A binder at this site has to cover exposed aromatic and aliphatic side chains on a largely helical surface while accommodating the polar and charged groups scattered among them. The target was a helicase-associated domain-containing protein from Sinomonas, possibly a single domain of it, and the binder was a nanobody.

Target sequence: MDEVMRQRMAREITGLPEPKQPEDQFARILHALADFHERHDRVPEWNAEEASESWLGAWLEAQRAAERSGTLPESRSRMIEEILGAHWA

Starting nanobody: QVQLQESGGGLVQAGGSLRLSCAASGSIDSFYLMGWYRQAPGKEREFVATIFSDGSTAYADSVKGRFTISRDNAKNTVYLQMNSLKPEDTAVYYCAVMEENSPDFDDALDYWGQGTQVTVSS

In silico complex, binder last:
């Protein structure tokens, strides 16, 4: 029984969703972006056939839209820039 | 287990609007994303729109400006408002959720609904 199964059982018993910190989730997805970029030397595409790449590509596109509209926090923008370079948006 | 049920599909004339809903049964403590894909007969499944837990969104180019994804914070329900519908929007629309059940994004479990038919007549 792994951590995922224990969390699911706890949620079902209490009936309350466990809150998640936005910074923790951002870091987990950012890590996946970094791993993808290291393995493939390209960005993930939101229209990829494989769902995992498509989701990651959609996430990146959401960050680009936020950067262009001025709503992406500067710390998040810097973290993405460190992975993808200065013109990532 | 999480089960997703789409609703709100139907027949509409070009230029019309529909609002799709996707309700989760069961418990979702946390998610990375909720979103919509669509598949027309004889075509591959196509990304439509995604909303992430921080509220950020992404859209396929073919639907930008016409479709809006949103989430009800009090419920695990996601909506797709579809305006200015075109015959090429005709498809079965699938709701999807990626649960945050692993610290590794690539290992997260995803769930898919049964689909709801949208038909746009010219």
């Amino acid at each position: 029984m792994d951590e995922v199964m224990r969390q699911r059982m706890a949620r079902e018993i209490t009936g309350l969703p466990e809150p998640k910190q936005p910074e923790d989730q951002f870091a987990r997805i950012l890590h996946a972006l970094a791993d993808f970029h290291e393995r493939h030397d390209r960005v993930p595409e939101w229209n990829a056939e494989e769902a995992s790449e498509s989701w990651l590509g959609a996430w990146l596109e959401a960050q680009r839209a936020a950067e262009r509209s001025g709503t992406l926090p500067e710390s998040r923008s810097r973290m993405i820039e460190e992975i993808l370079g200065a013109h990532w948006a | 287990q999480v089960q997703l049920q789409e609703s709100g599909g139907g027949l509409v004339q070009a230029g019309g609007s529909l609002r799709l809903s996707c309700a989760a049964s069961g418990s979702i403590d946390s998610f990375y994303l909720m979103g919509w894909y669509r598949q027309a007969p004889g075509k591959e499944r196509e990304f439509v729109a995604t909303i992430f837990s921080d509220g950020s969104t992404a859209y396929a180019d073919s639907v930008k400006g016409r479709f809006t994804i949103s989430r009800d914070n009090a419920k695990n329900t996601v909506y797709l408002q579809m305006n200015s519908l075109k015959p090429e929007d005709t498809a079965v629309y699938y709701c999807a959720v990626m649960e945050e059940n692993s610290p590794d994004f690539d290992d997260a479990l995803d769930y898919w609904g049964q689909g709801t038919q949208v038909t746009v007549s010219s």

All structures here were modelled, and every effect on binding is an estimate that has not been tested at the bench. Numbering runs sequentially along each chain, with no antibody scheme.

In the starting model, the nanobody's Leu33, Tyr37, Ala96, Met98 and Trp112 surrounded target Trp55, while its Phe52 lay against target Ala58, Trp59 and Ala62. All three CDR loops reached target Gln25. Salt bridges joined binder Asp54, Lys64 and Glu100 to target Arg76, Glu61 and Arg28, respectively. Each design was made by swapping residues in the incumbent, the best design up to that point.

The first swap, Met98Arg in CDR3, was predicted to improve binding. Methionine had simply rested against target Trp55. Arginine kept that contact and also reached target Ser52, making a hydrogen bond to it. Binder Asp106 gained a hydrogen bond to the same serine, while binder Trp112 left Trp55. Arginine plausibly suited the spot because its aliphatic stem can lie along an indole while its tip meets a polar partner. This design became the incumbent.

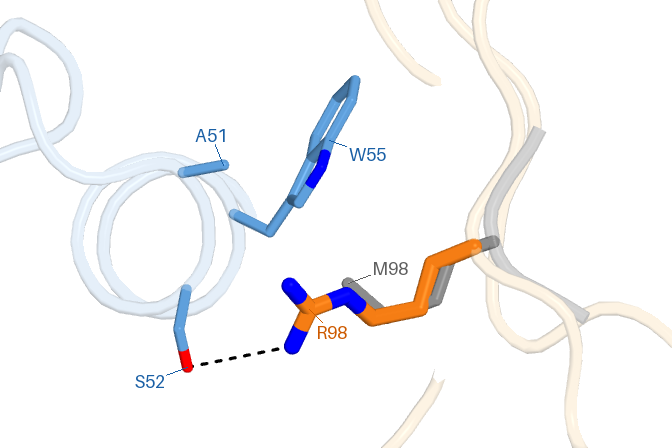
Met98Arg beside target Ala51, Ser52 and Trp55, with the old side chain in gray, the new one in orange and target residues in blue. Dashes in these pictures mark polar contacts in a single prediction; the discussion ignores those that don't recur across predictions.

Tyr32Phe/Arg98Leu scored below the incumbent. In CDR1, Tyr32 had contacted target Gln25, Arg28 and Ile29, of which phenylalanine kept only Ile29. Leucine stayed on target Trp55 but lost Ser52. The nanobody also shifted, bringing CDR2 against target Gln25 and Phe26 and giving up contacts with target Ala62 and Trp46. Both swaps removed polar groups, and the pair alone could not show which mattered.

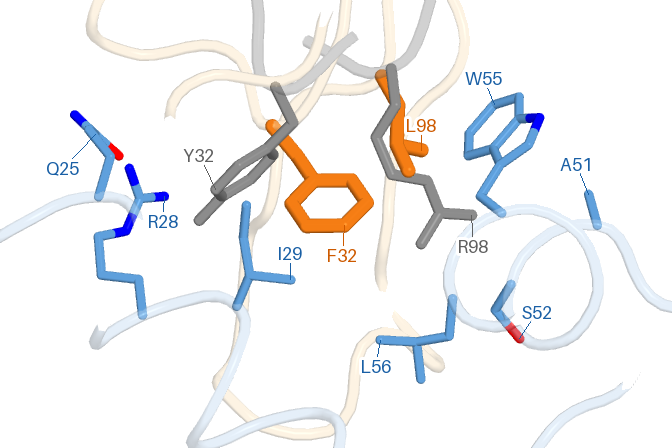
Tyr32Phe/Arg98Leu with target Gln25, Arg28, Ile29, Ser52 and Trp55.

With Thr50Trp/Arg98Met, computed binding went down sharply. The model gave no reliable placement of the nanobody, so there were no new contacts to read. Thr50 in CDR2 had only grazed target Trp55 and Ala58. Since Met98 had been compatible with a defined complex at the start, I suspect that an indole at position 50 was too large for the space.

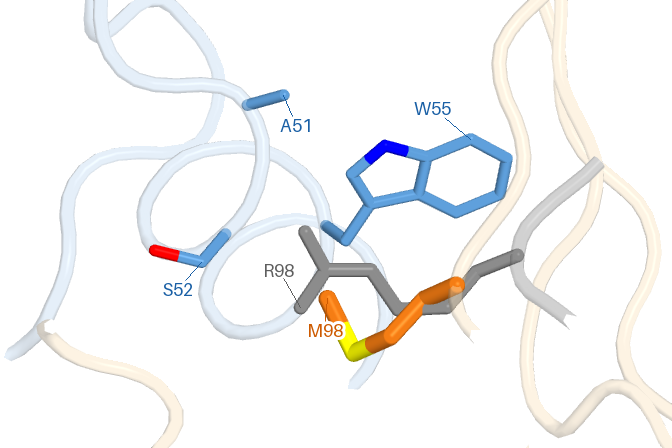
The Arg98Met swap of this pair, near target Ala51, Ser52 and Trp55.

Ser53Trp/Pro103Val was predicted to impair binding severely, and it too left the binding mode unresolved. Binder Ser53 had hydrogen-bonded to target Gln25, and Pro103 had sat at the edge of target Arg28. Replacing a small hydroxyl with a bulky ring could have disrupted the Gln25 contact, and removing a proline could have loosened CDR3, but the two effects were not separated.

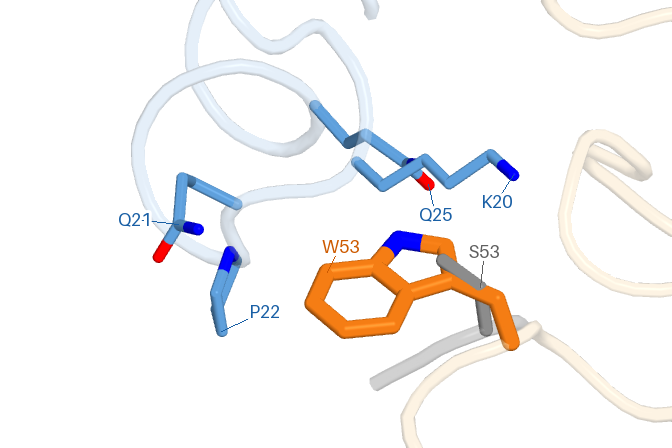
The Ser53Trp swap with target Lys20, Gln21, Pro22 and Gln25.

Tyr32Phe on its own was computed to be unfavorable. Where tyrosine had lain against target Gln25, Arg28 and Ile29, phenylalanine made no persistent contact, and binder Asp106 lost its hydrogen bond to target Ser52. The tyrosine hydroxyl had no identified hydrogen bond to the target, but it may have helped seat the ring on this partly polar patch.

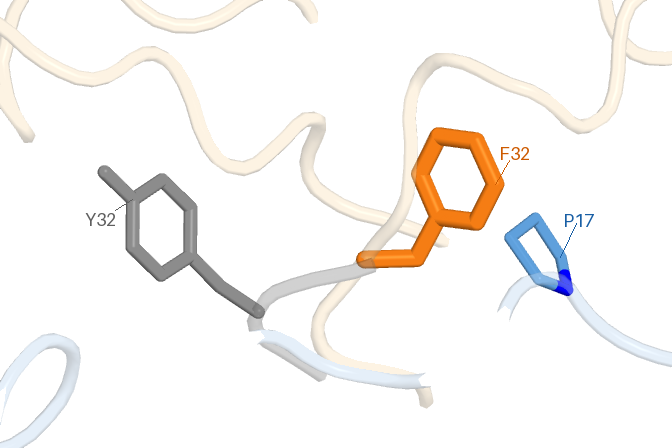
Tyr32Phe, with the old binder laid onto the new pose and target Pro17 drawn.

Asp54Asn/Asp110Ile scored far below the incumbent and yielded no dependable complex. Asp54 in CDR2 had formed a salt bridge with target Arg76, which a neutral amide cannot reproduce. Asp110 in CDR3 had only skimmed target Ala51 and Trp55. The lost charge pair was a plausible cause, although the isoleucine could also have disturbed its loop.

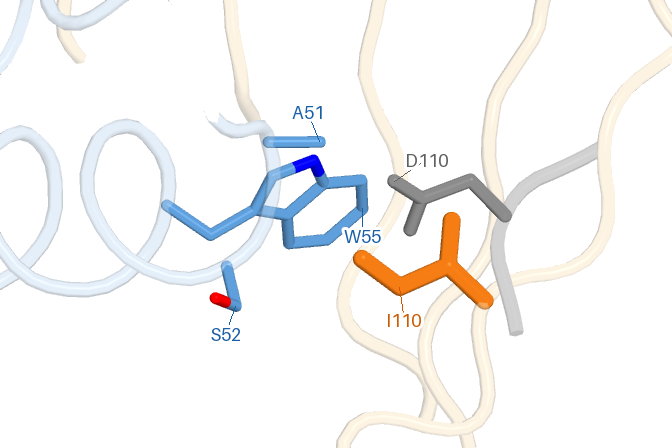
The Asp110Ile swap near target Ala51, Ser52 and Trp55.

Thr57Ser left computed binding about where it was. Both side chains merely brushed target Ala62, so the threonine methyl group seemed to contribute little at this edge of CDR2. The swap was not kept.

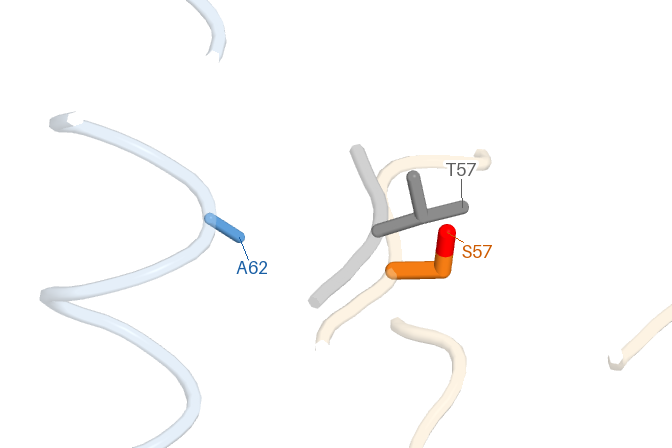
Thr57Ser beside target Ala62.

Leu33Gly/Glu100Asp was predicted to boost binding substantially. Glycine in CDR1 gave up most of leucine's contact with target Trp55, and the packing around that indole changed: binder Tyr37 and Ala96 came off it, while binder Thr50 and Phe52 closed against it. In CDR3, aspartate kept glutamate's contacts with target Gln25 and its salt bridge to Arg28, and added a backbone hydrogen bond to target Lys20. There were apparent costs, since binder Asp106 lost a salt bridge with target Arg39 and approached the like-charged target Asp35. Removing the leucine may have let CDR2 settle onto the tryptophan, and the shorter acid may have drawn CDR3 closer, but neither swap was tested alone. Both were carried forward with Arg98 in the new incumbent.

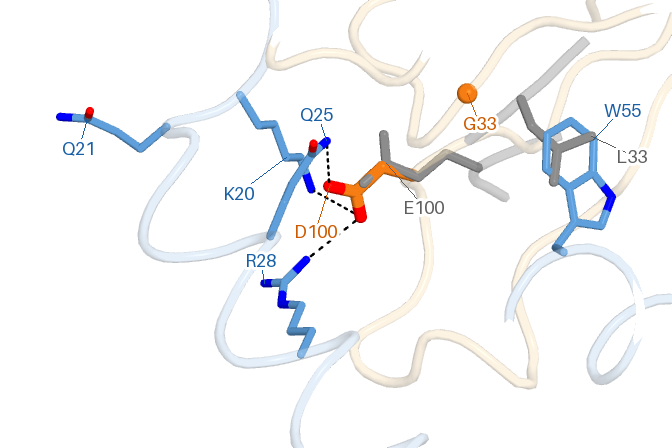
Leu33Gly/Glu100Asp with target Lys20, Gln25, Arg28 and Trp55.

Computed binding went down steeply with Phe52Leu. The phenyl ring in CDR2 had spanned target Trp55, Ala58, Trp59 and Ala62, whereas leucine reached only Trp59. Binder Thr50 also came away from Trp55. Hydrophobicity alone appeared insufficient here, probably because it took a broad, flat ring to cover this face of the helix.

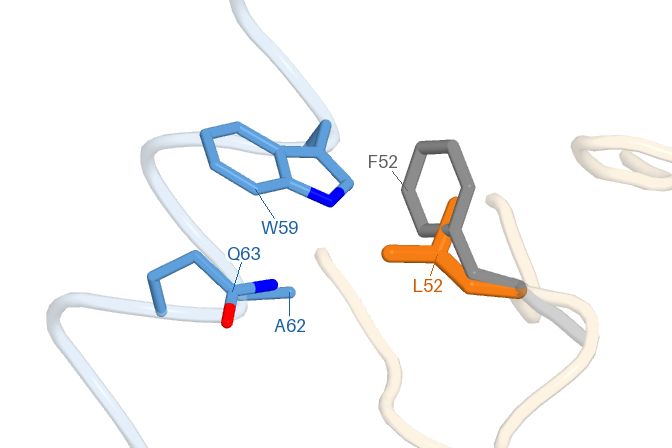
Phe52Leu, with the old binder laid onto the new pose, beside target Trp59, Ala62 and Gln63.

Arg98Trp was predicted to diminish binding. The new indole lay against target Trp55 but lost both the packing and the hydrogen bond that arginine had made with target Ser52. Binder Tyr37 gained contact with target Ser54, which evidently did not compensate.

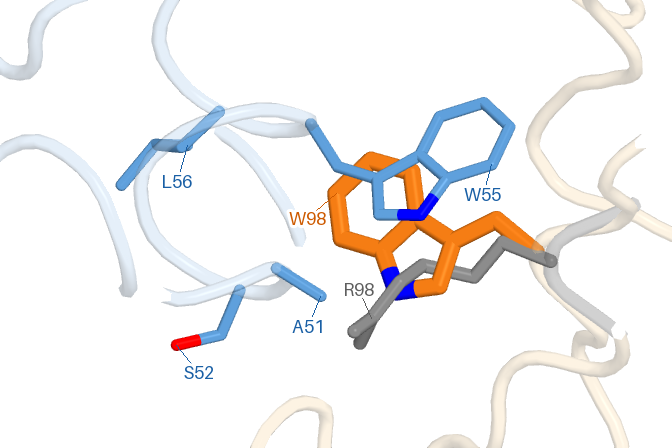
Arg98Trp with target Ala51, Ser52, Trp55 and Leu56.

Arg98Phe was computed to be strongly unfavorable. Phenylalanine likewise kept target Trp55 and let go of Ser52, and binder Asp106 lost its backbone hydrogen bond to that serine. Farther away, binder Ala58 left target Glu61, while framework residues Glu44 and Asp61 met target Glu49 and Trp46. A rigid ring may have fitted this position less easily than a flexible chain.

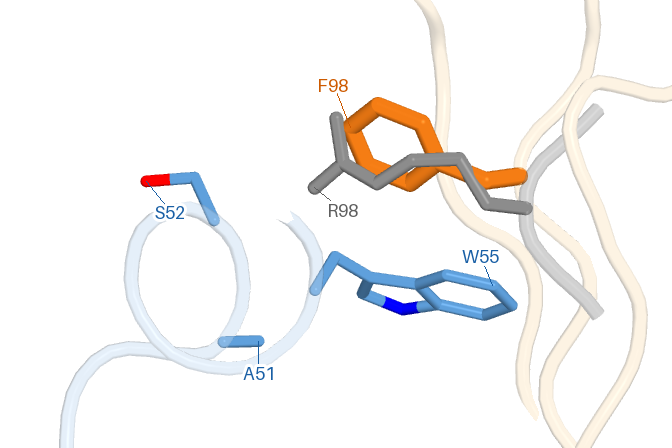
Arg98Phe beside target Ala51, Ser52 and Trp55.

Arg98Met, a return to the starting residue, scored level with the incumbent. Methionine held on to target Trp55, although the hydrogen bonds from binder positions 98 and 106 to target Ser52 were gone. Those bonds therefore could not by themselves explain the results with the aromatic rings. With Gly33 and Asp100 in place, a long, unbranched side chain seemed to be enough. The incumbent retained Arg98.

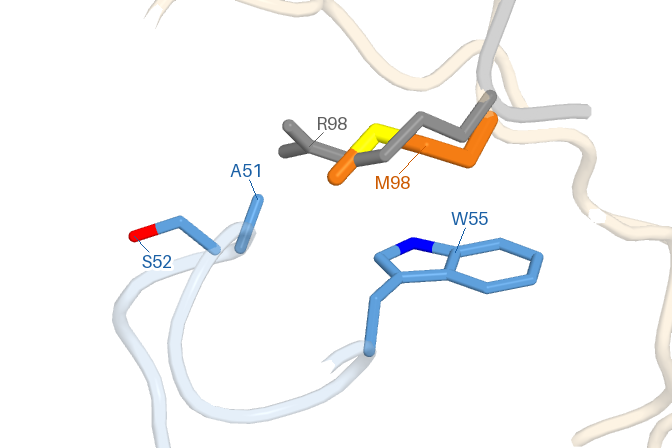
Arg98Met with target Ala51, Ser52 and Trp55.

Asp110Gln made no appreciable difference to predicted binding. In this incumbent, Asp110 hydrogen-bonded to target Trp55, whereas glutamine only grazed Ala51 and Trp55. Binder Arg98 and Asp106 also lost their hydrogen bonds to target Ser52. These polar contacts appeared dispensable, perhaps because water could replace them. The swap was not adopted.

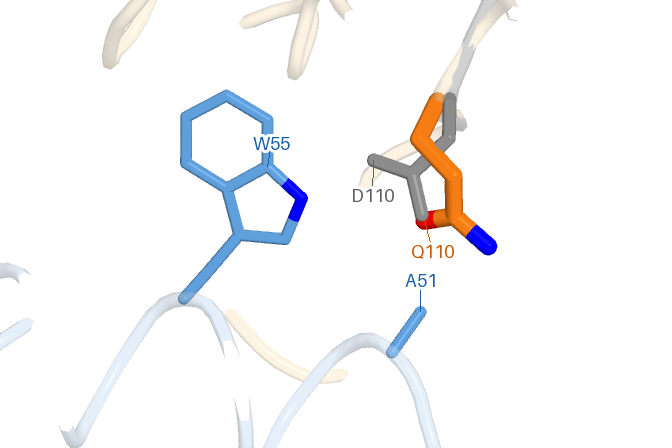
Asp110Gln near target Ala51 and Trp55.

Asp54Glu/Ala58Asn, both in CDR2, was predicted to impair binding greatly. Glutamate preserved the charge but traded the salt bridge with target Arg76 for a hydrogen bond to target Gln63. Asparagine stayed against target Glu61 and Ala62 but lost the target's own Ala58. In the framework, Phe47 also left that alanine, and Tyr37 lost its hydrogen bond to target Ser54. Either larger side chain could have upset a close fit.

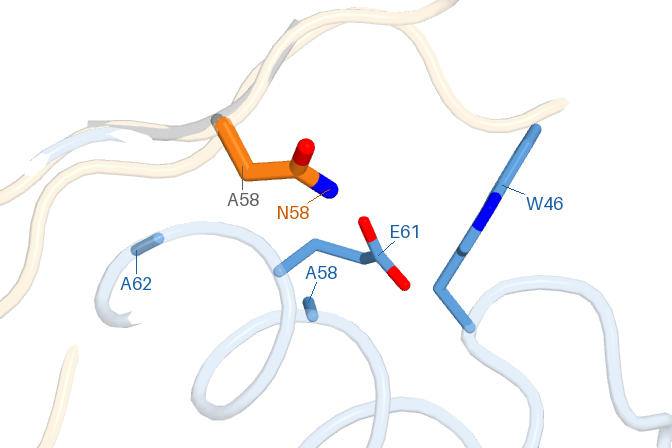
The Ala58Asn swap, with the old binder laid onto the new pose, near target Trp46, Ala58, Glu61 and Ala62.

Thr57Asn/Arg98Val scored far below the incumbent. Position 57 remained marginal, just reaching target Ala62, and valine contacted target Trp55 without Ser52. The nanobody moved, placing its Tyr37 against target Ala51 and pulling its Ala58 off target Glu61 and Ala62. A short, branched residue at 98 seemed the likelier cause, though the asparagine could not be excluded.

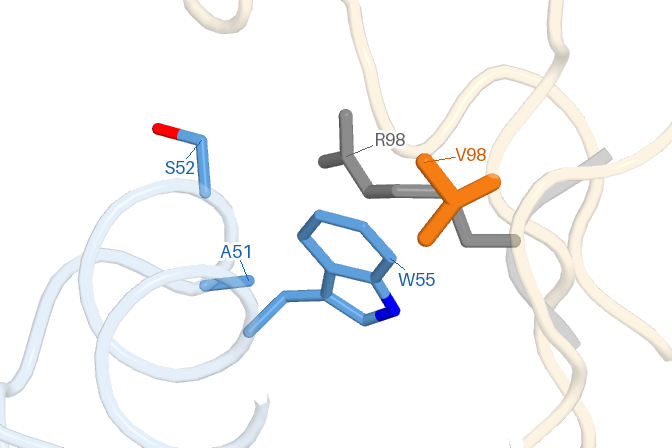
The Arg98Val swap beside target Ala51, Ser52 and Trp55.

With Asp100Ser, computed binding was essentially unchanged. Serine kept a hydrogen bond to target Gln25 but gave up the salt bridge with Arg28 and the backbone bond to Lys20. Binder Tyr32 picked up contact with target Arg28. This suggested that a small polar group near Gln25 mattered more than the charge. Asp100 stayed in the incumbent.

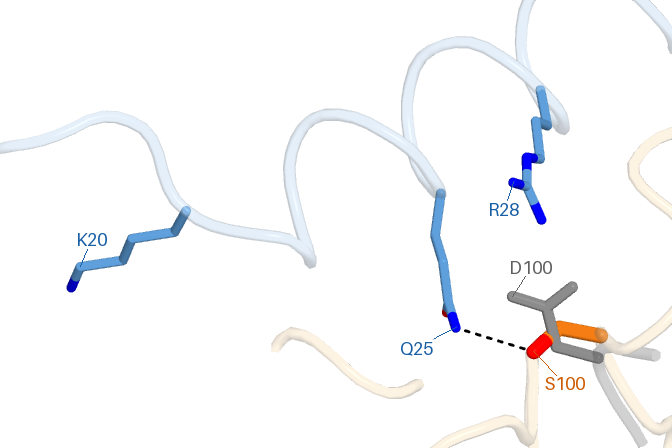
Asp100Ser with target Lys20, Gln25 and Arg28.

Tyr32Gly/Asp100Glu was computed to be highly unfavorable. Glycine made a backbone hydrogen bond to target Gln25 but lost the ring's packing against Gln25 and Ile29. Glutamate abandoned aspartate's contacts, instead touching Ile29 and making a backbone hydrogen bond to target Arg28. Binder Phe52 also came off target Trp55. Losing the tyrosine probably contributed, given the result with Tyr32Phe, but the longer acid may have shared the cost.

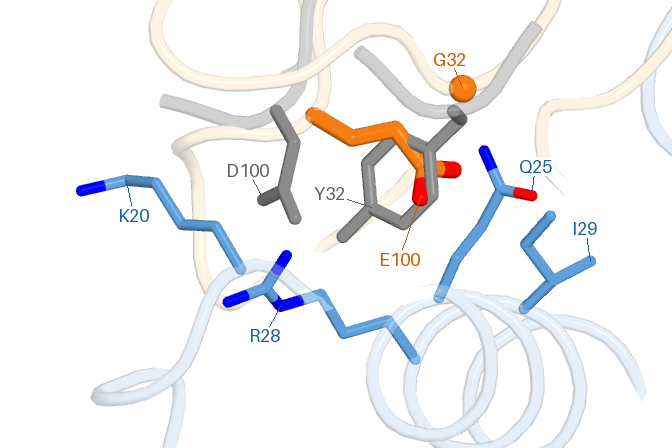
Tyr32Gly/Asp100Glu with target Lys20, Gln25, Arg28 and Ile29.

Ser102Tyr was predicted to be neutral. Serine and tyrosine both sat at the fringe of target Arg28, so the added ring in CDR3 apparently found no surface to cover. The incumbent was unchanged.

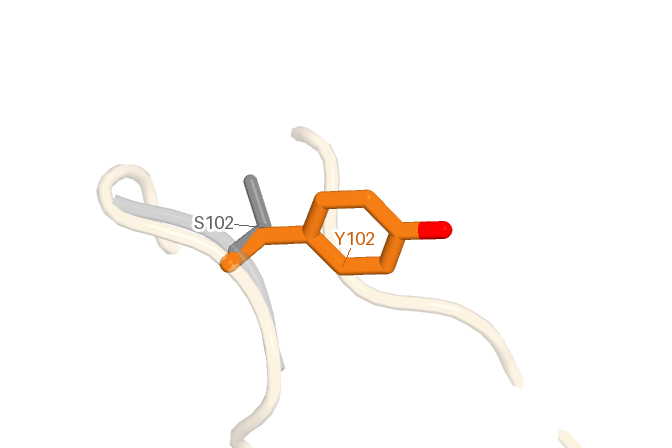
Ser102Tyr, with no target residue close enough to be drawn.

Asp100Trp scored below the incumbent. The indole lay across target Asp24, Gln25 and Arg28, and binder positions 100 and 102 made backbone hydrogen bonds to Arg28. In exchange, the hydrogen bonds to target Lys20 and Gln25 and the salt bridge disappeared. Since serine had done without the charge, the bulk or the missing Gln25 bond was the more likely explanation.

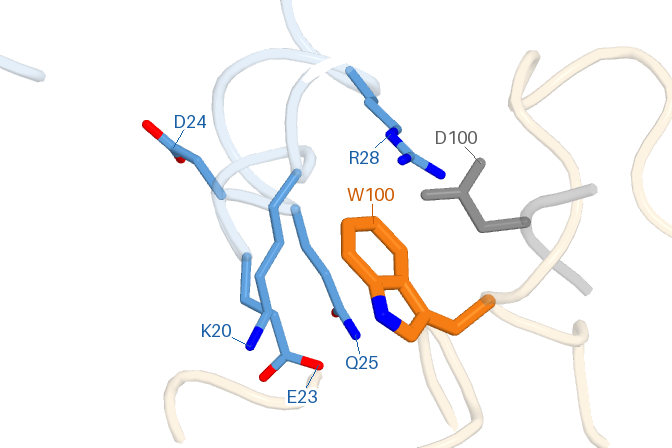
Asp100Trp with target Lys20, Glu23, Asp24, Gln25 and Arg28.

The best design overall was Leu33Gly/Met98Arg/Glu100Asp. Its computed binding was far above that of the starting nanobody, and its interface was modelled with confidence.

Final nanobody: QVQLQESGGGLVQAGGSLRLSCAASGSIDSFYGMGWYRQAPGKEREFVATIFSDGSTAYADSVKGRFTISRDNAKNTVYLQMNSLKPEDTAVYYCAVREDNSPDFDDALDYWGQGTQVTVSS

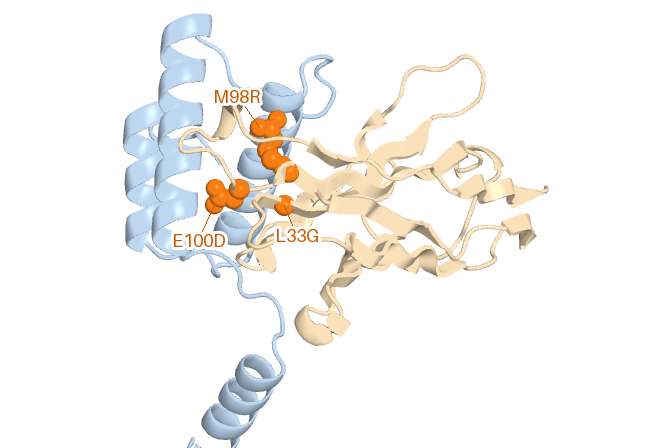
The whole final complex, with the target in pale blue, the binder in pale orange and the side chains that differ from the start as orange spheres.

Taken together, the predictions favored close coverage of the target helix bearing Trp55 and Trp59. That called for an aromatic ring at binder position 52, supported by Thr50, and a long, flexible arginine or methionine at 98. Glycine at 33 was favored in combination with aspartate at 100. Binder Phe47 and Phe105 added hydrophobic contacts, although neither was varied.

Around target Gln25, the models preferred tyrosine at binder position 32 and a small hydrogen-bonding residue, aspartate or serine, at 100. They also supported retaining binder Ser53 beside Gln25, Asp54 opposite target Arg76 and a small residue at 58, though that evidence came only from paired swaps. Binder positions 57, 102 and 110 each tolerated a single swap without gain. The changes to avoid were leucine at 52, phenylalanine at 32 and aromatic rings at 98 or 100, and, less certainly, branched residues at 98 or tryptophan at 50 or 53.